# Antibody substitutions against a bacterial PRC-barrel protein

The surface this antibody Fv covers is a patch of strands, loops and a short helical stretch on a bacterial PRC-barrel domain-containing protein. It mixes nonpolar side chains with a few charged ones.

Target: MRFCDLARKEVINVNDCKCLGNVRDLDFDECDGCIKALIVPGPAKWMGCMGREFEVFIPWCRIVKIGPDIILVDIDEKEAKHKVK

Starting antibody: VH: QVELVQSGAEVKKPGESLKISCKGSGYDLTRSFIGWVRQAPGKGLEWMGEIFPRLSYIEYSPSFQGQVTISADKSISTAYLQWSSLKASDTAMYYCARIDILSHSFEYWGQGTLVTVSS VL: DIALTQPASVSGSPGQSITISCTGTSSDFGEHYPISWYQQHPGKAPKLMIYEDSKRSSGVSNRFSGSKSGNTASLTISGLQAEDEADYYCSSYDLFRSITVFGGGTKLTVL

A model of the two together, with the target as the first chain:
């Protein structure tokens, strides 16, 4: 599977059935190269200007399903939000 | 206390339709995957597919895609497996099970529904 | 596609320890495939014994233990008893293909 195949899929949180958007980045373990998390960007700042206040960090172990069109995850959105520097 | 109760045994002829059911109690089945597993006589277990009822999200095994329909009725905590046209090779025991969303383990199993298809 | 291979049968005497193997294909990445084990007595539904390679399901005797190394998972039953005579299935989940696979099953005979 290529990253572009993964990035086409919509991420849905099973806890509230909310669509979080699409995967745009990955977090890797530098020691073994394993994927630690999927990263979904938060909403763009006002008027579509550059930048985002946060991104949603989805640990690999919280992925429920990778389907043809969607990725199901089980996260607490409050804990999953990480500020963008 | 989770309990899954399946509909009773069926004796059918080839070409007939059939819908069997799996009713859950003691847990909110809308927050679990409910899977269907086939076991032909004297054979092993085969995963057929599963449904997440809250989202109506369904996955089918490639071996069973297009051959059966999996559905659910959230209002009565019931999942269904159905055939539009049975074949003799569909003779088997059919189990439903609750699948944990993260471990993908089949935690609780129904008692099974024996389906016999003979001419 | 992942496939899980089990021996067709194993046997042991009461009080012995026995091990049932479950081997994934070498072409698939087995390190990320969590293994579950199920016990099935004749005419009964399967019962979850072990999940996530080594965790015992609720109410399962500590005589049952699971392990995984490389592409091979093992279910070990210590202090073998007559009621342990059953069919045993391993199972895993392929996250990227969204499929569940069962092994072919192993018939345990207690002599």
């Amino acid at each position: 599977m290529r990253f572009c195949d993964l990035a086409r899929k919509e991420v849905i949180n099973v806890n509230d059935c909310k669509c979080l958007g699409n995967v745009r980045d990955l977090d890797f373990d530098e020691c073994d190269g394993c994927i630690k998390a999927l990263i979904v960007p938060g909403p763009a700042k006002w008027m579509g200007c550059m930048g985002r206040e946060f991104e949603v960090f989805i640990p690999w172990c919280r992925i429920v399903k990778i389907g043809p069109d969607i990725i199901l995850v089980d996260i607490d959105e409050k804990e999953a939000k990480h500020k963008v520097k | 206390q989770v309990e899954l109760v399946q509909s009773g045994a069926e004796v059918k002829k080839p070409g007939e339709s059939l819908k069997i059911s799996c009713k859950g109690s003691g847990y909110d089945l809308t927050r679990s995957f409910i899977g269907w597993v086939r076991q032909a006589p004297g054979k092993g277990l085969e995963w057929m597919g599963e449904i997440f009822p809250r989202l109506s999200y369904i996955e089918y095994s490639p071996s069973f895609q297009g051959q059966v329909t999996i559905s659910a009725d959230k209002s009565i905590s019931t999942a269904y497996l159905q055939w539009s046209s049975l074949k003799a090779s569909d003779t088997a025991m059919y189990y439903c099970a609750r699948i944990d969303i993260l471990s993908h383990s089949f935690e609780y199993w129904g008692q099974g529904t024996l389906v016999t298809v003979s001419s | 596609d992942i496939a899980l291979t089990q021996p067709a049968s194993v046997s042991g005497s009461p009080g012995q320890s026995i091990t049932i193997s479950c081997t994934g294909t070498s072409s698939d990445f087995g390190e990320h495939y969590p293994i579950s084990w199920y016990q099935q007595h004749p005419g009964k539904a399967p019962k979850l014994m072990i999940y996530e390679d080594s965790k015992r399901s609720s109410g399962v005797s500590n005589r049952f233990s699971g392990s995984k190394s490389g592409n091979t998972a093992s279910l070990t039953i210590s202090g073998l008893q007559a009621e342990d005579e059953a069919d045993y299935y391993c199972s895993s989940y392929d996250l990227f293909r969204s499929i569940t696979v069962f092994g072919g099953g192993t018939k345990l005979t207690v002599l």

HC and LC mark the antibody's heavy and light chains, and residues without a chain label are the target's. Numbering runs sequentially along each chain. Every structure here, and every gain or loss, is computed rather than measured. Each mutant is built from, and compared with, the best design so far: the incumbent.

## LC Y93→E + LC F96→D

Q: What happens when two CDR-L3 aromatics become acids?

A: The pair is predicted to be damaging. LC F96 rests on M1, W60 and I66, while LC Y93 only grazes V64 and K65. The mutant cannot be placed reliably, but a carboxylate probably suits that first, nonpolar patch poorly.

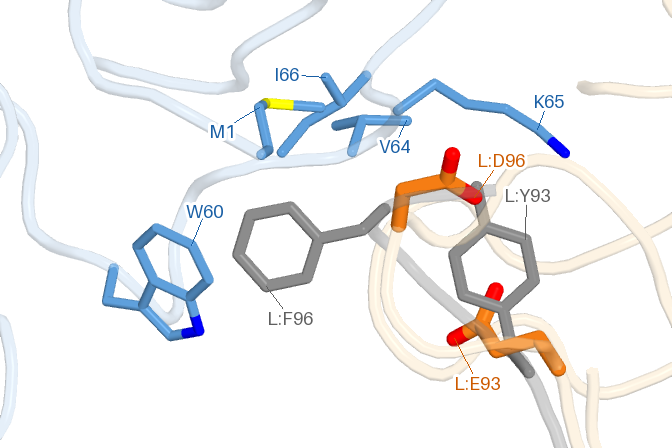
LC F96→D and LC Y93→E near W60, K65 and I66, with old side chains gray, new ones orange and target residues blue. Dashes in these pictures mark polar contacts in a single prediction; the description keeps to bonds found in a majority of the models.

## HC L55→Q + HC Y57→T

Q: How does CDR-H2 fare with glutamine and threonine?

A: The modelled interaction gets much weaker. HC L55 touches C17, and HC Y57 covers K65, I70 and L72. No dependable pose emerges for the mutant, so lost hydrophobic packing is only a plausible cause.

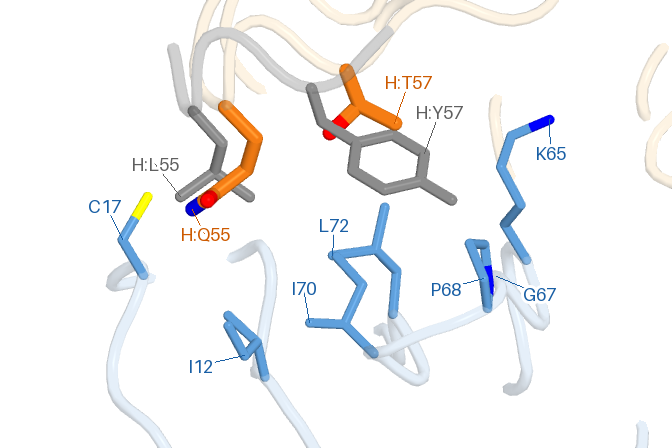
HC Y57→T and HC L55→Q beside C17, K65, I70 and L72.

## HC D100→G + LC F96→W

Q: What about glycine in CDR-H3 and a larger ring in CDR-L3?

A: This is predicted to be beneficial, and the mutant becomes the incumbent. LC W96 keeps M1, W60 and I66, perhaps covering them more fully. HC position 100 has no stable target contact either way, so any effect is probably indirect. HC E50 stops packing against K65. Neither substitution can take sole credit.

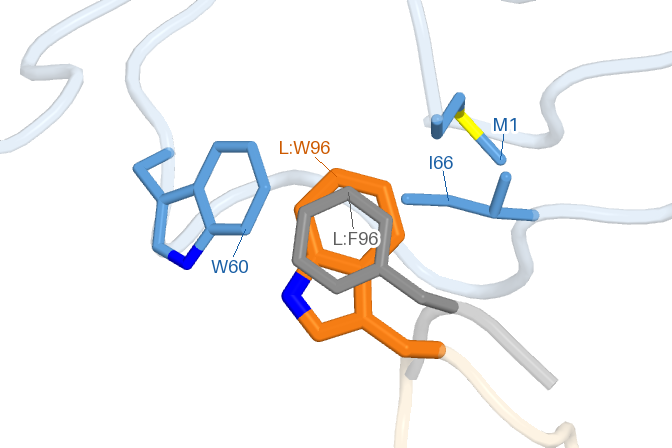
LC F96→W with M1, W60 and I66.

## HC R54→L + LC Y93→R

Q: What if CDR-H2 loses an arginine and CDR-L3 gains one?

A: The calculation disfavors it. HC L54 still touches C17, but LC R93 replaces packing against K65 with a nearby positive charge, probably repelling it. HC H104 also shifts its backbone hydrogen bond from V64 to I63.

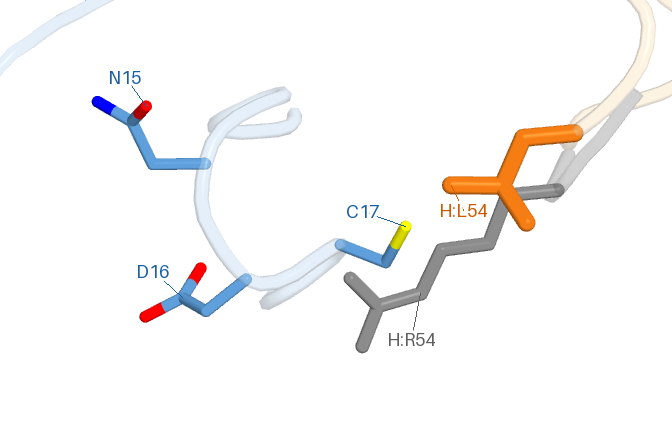
HC R54→L near N15, D16 and C17.

## HC Y57→E + HC I101→G

Q: How do an acid in CDR-H2 and another glycine in CDR-H3 fare?

A: By the model, this mutant is less likely to bind. HC E57 keeps I70 but loses K65 and L72. HC I101 lies against V64 and D74, whereas glycine scarcely reaches V64. Reduced nonpolar coverage may explain the decline.

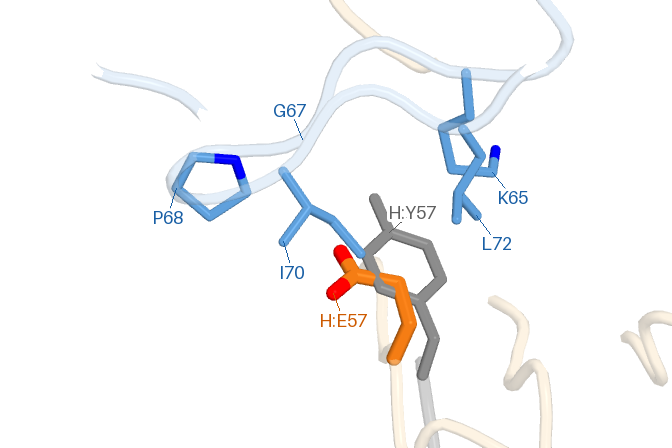
HC Y57→E beside K65, I70 and L72.

## HC F33→I + HC Y57→F

Q: What follows from dropping a CDR-H1 ring and a CDR-H2 hydroxyl?

A: The modelled interaction weakens. HC I33 retains K65 but loses V64, while HC F57 keeps the tyrosine's partners and adds G67. The missing ring is a suspect, though the hydroxyl could matter too.

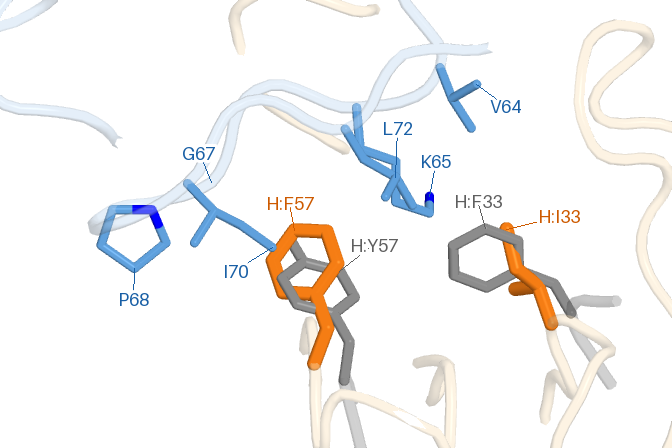
HC Y57→F and HC F33→I with V64, K65, I70 and L72.

## HC F33→L + HC L55→Y

Q: Suppose CDR-H1 gives up an aromatic and CDR-H2 gains one?

A: The result is predicted to be deleterious. HC Y55 keeps I12 and C17, adds V14 and L72, and hydrogen-bonds to the V14 backbone. However, HC L33 loses V64, HC F52 loses V14, and HC Y57 loses I70 and L72. The new tyrosine may be displacing its neighbors.

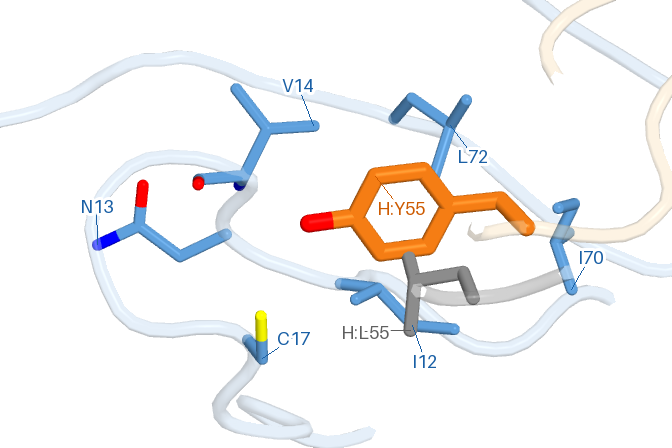
HC L55→Y among I12, V14, C17 and L72.

## HC F33→W + HC F52→W

Q: What do larger rings do in CDR-H1 and CDR-H2?

A: They are strongly disfavored by the calculation. Both keep their partners and reach L72, and HC W52 adds C17, while HC L55 loses I12. These contacts do not explain so large a drop, though crowding is possible.

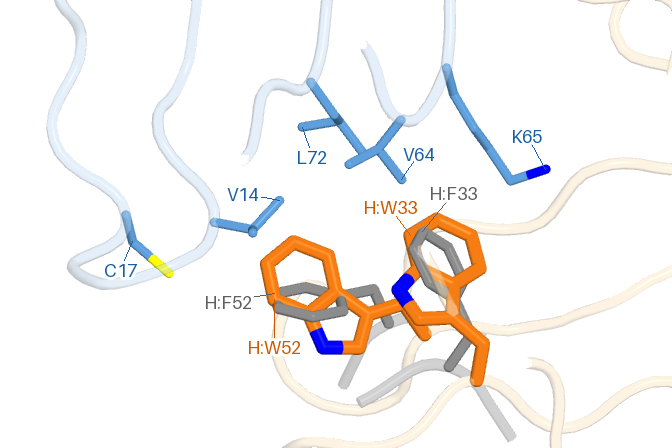
HC F33→W and HC F52→W with V14, C17, V64, K65 and L72.

## HC Y57→P + LC W96→M

Q: Can proline and methionine stand in for aromatics in CDR-H2 and CDR-L3?

A: The exchange is predicted to be severely damaging. HC P57 holds only I70, giving up K65 and L72, and LC M96 loses I66. Both lack a broad aromatic face, and proline may also strain its loop.

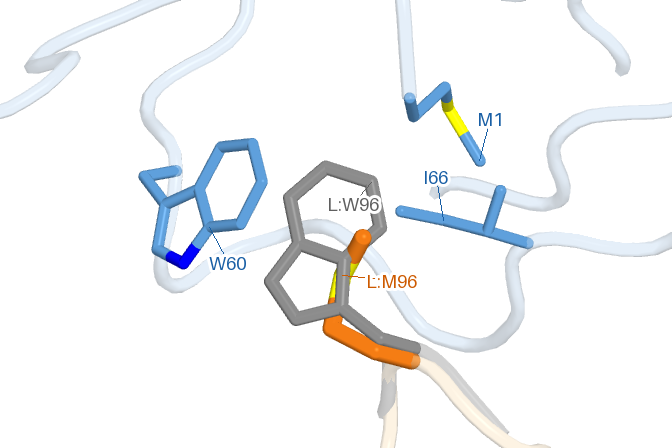
LC W96→M beside M1, W60 and I66.

## HC F33→R + LC S98→M

Q: How about arginine in CDR-H1 and methionine in CDR-L3?

A: Binding becomes far less likely, by the model. In the incumbent, HC F33 meets V64 and K65, and LC S98 hydrogen-bonds to the I66 backbone. The mutant's placement is uncertain, so repulsion between HC R33 and K65 remains a guess.

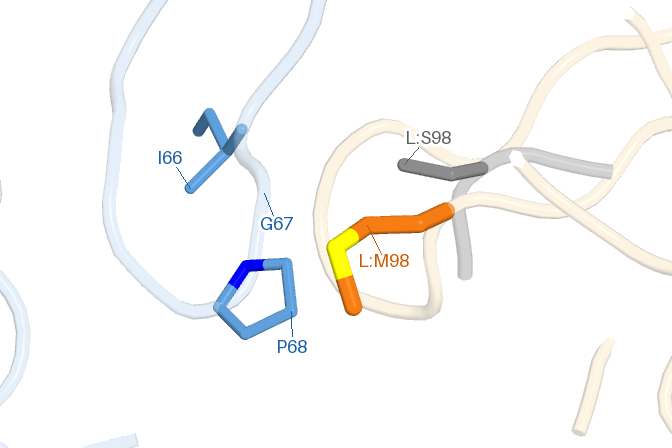
LC S98→M near I66, G67 and P68.

## HC R54→V + HC L102→K

Q: What if a positive charge moves from CDR-H2 to CDR-H3?

A: The modelled interaction gets weaker. HC V54 preserves the C17 contact. HC L102 leans on R62 and D74, but lysine finds no lasting partner, perhaps because R62 repels it. The hydrogen bond from HC H104 to V64 also disappears.

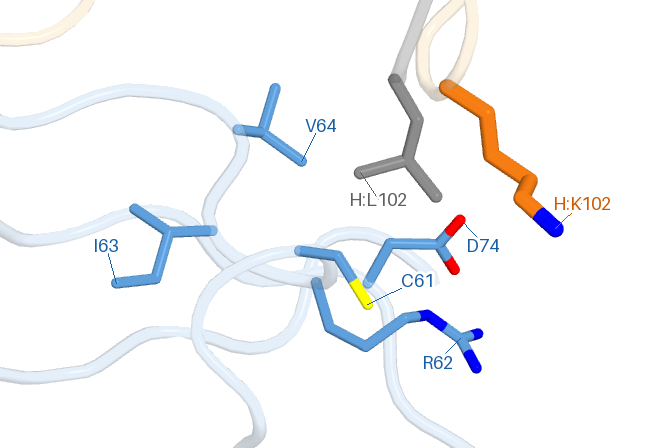
HC L102→K near R62, V64 and D74.

## HC F33→W + LC W96→R

Q: What comes of tryptophan in CDR-H1 with arginine in CDR-L3?

A: This is predicted to be highly deleterious. HC W33 adds L72 to V64 and K65, but LC R96 lets go of M1, W60 and I66. Uncovering that nonpolar patch probably hurts, although HC W33 may share the blame.

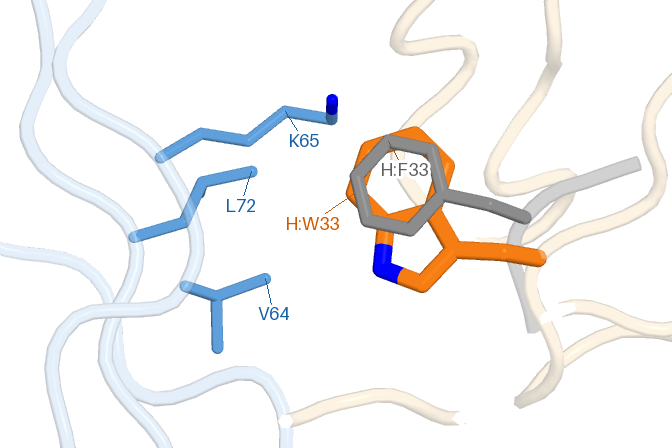
HC F33→W with V64, K65 and L72.

## HC I101→M + LC S98→N

Q: How do methionine in CDR-H3 and asparagine in CDR-L3 fare?

A: They are predicted to be advantageous, and both pass into the new incumbent. HC M101 keeps V64 and trades D74 for V14, plausibly a better partner for a flexible, nonpolar side chain. LC N98 preserves the hydrogen bond to the I66 backbone, while HC F33 loses V64. Either substitution could drive the gain.

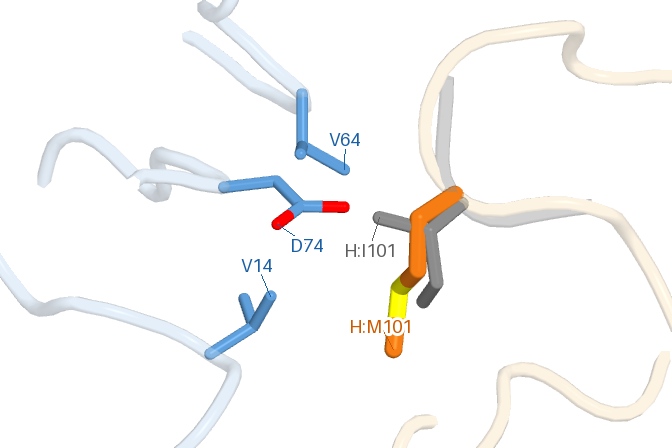
HC I101→M with V14, V64 and D74.

## HC F52→L + LC Y93→F

Q: What happens without a CDR-H2 ring and a CDR-L3 hydroxyl?

A: The mutant is disfavored by the calculation. HC F52 sits against V14, whereas leucine only brushes V14 and L72. LC F93 still meets K65 but cannot form the hydrogen bond that the incumbent's tyrosine makes. Both losses may contribute.

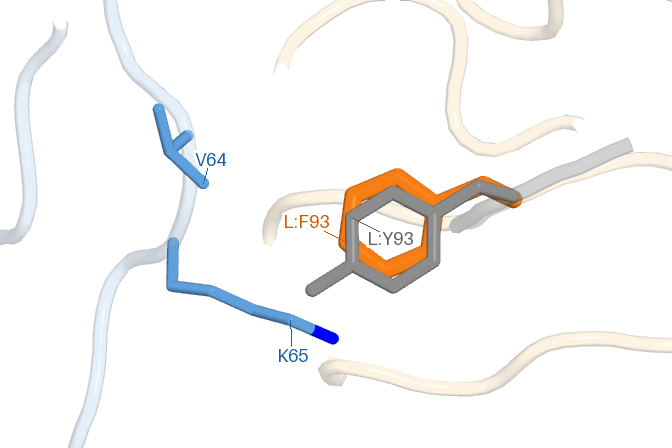
LC Y93→F beside V64 and K65.

## HC F33→N + HC L55→P

Q: What do asparagine in CDR-H1 and proline in CDR-H2 bring?

A: The modelled interaction becomes far weaker. HC N33 loses the ring's contacts with K65 and L72, and HC P55 leaves I12 and C17 for L72. HC R54, HC Y57 and HC M101 also lose packing, suggesting a wider rearrangement.

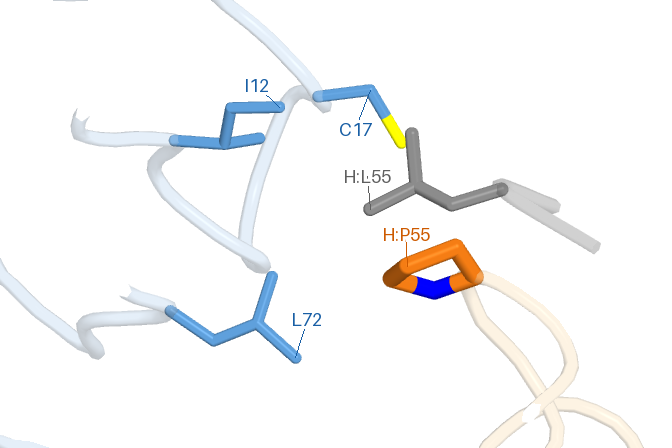
HC L55→P near I12, C17 and L72.

## HC D100→G + HC I101→M + LC F96→W + LC S98→N

The best design carries these four substitutions. The calculation strongly favors it over the start, with moderate confidence in its predicted interface.

Final antibody: VH: QVELVQSGAEVKKPGESLKISCKGSGYDLTRSFIGWVRQAPGKGLEWMGEIFPRLSYIEYSPSFQGQVTISADKSISTAYLQWSSLKASDTAMYYCARIGMLSHSFEYWGQGTLVTVSS VL: DIALTQPASVSGSPGQSITISCTGTSSDFGEHYPISWYQQHPGKAPKLMIYEDSKRSSGVSNRFSGSKSGNTASLTISGLQAEDEADYYCSSYDLWRNITVFGGGTKLTVL

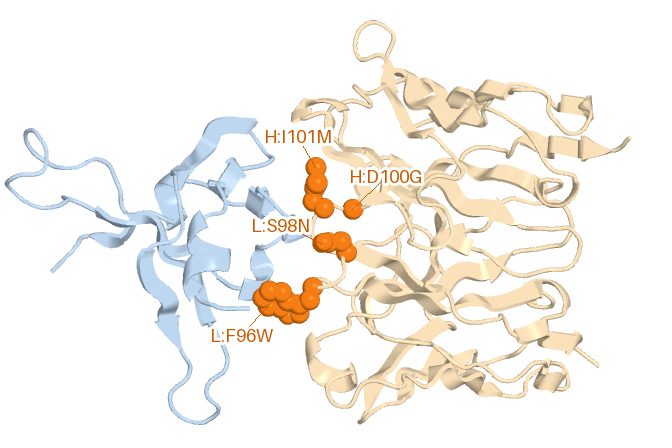
The final complex, with the target pale blue, the antibody pale orange and the substituted side chains as orange spheres.

## What this target wants

The predictions favor surrounding K65 with aromatics (HC F33, HC Y57 and the hydrogen-bonding LC Y93) and salt-bridging acids (HC E50 and HC E59). They favor hydrophobic cover nearby: LC L95 and LC W96 over W60 and I66, HC F52 and HC M101 at V14, and HC L55 at I12 and C17. HC L102 rests against R62 and D74, while the polar HC H104 and LC N98 hydrogen-bond to the backbone of V64 and I66.

Because substitutions come in pairs, rules for single positions are inferences. The predictions argue against positive charge near K65 or R62, any charge at LC position 96, proline at HC positions 55 and 57, and replacing HC F33 or HC Y57. Extra bulk can add modelled contacts and still be disfavored.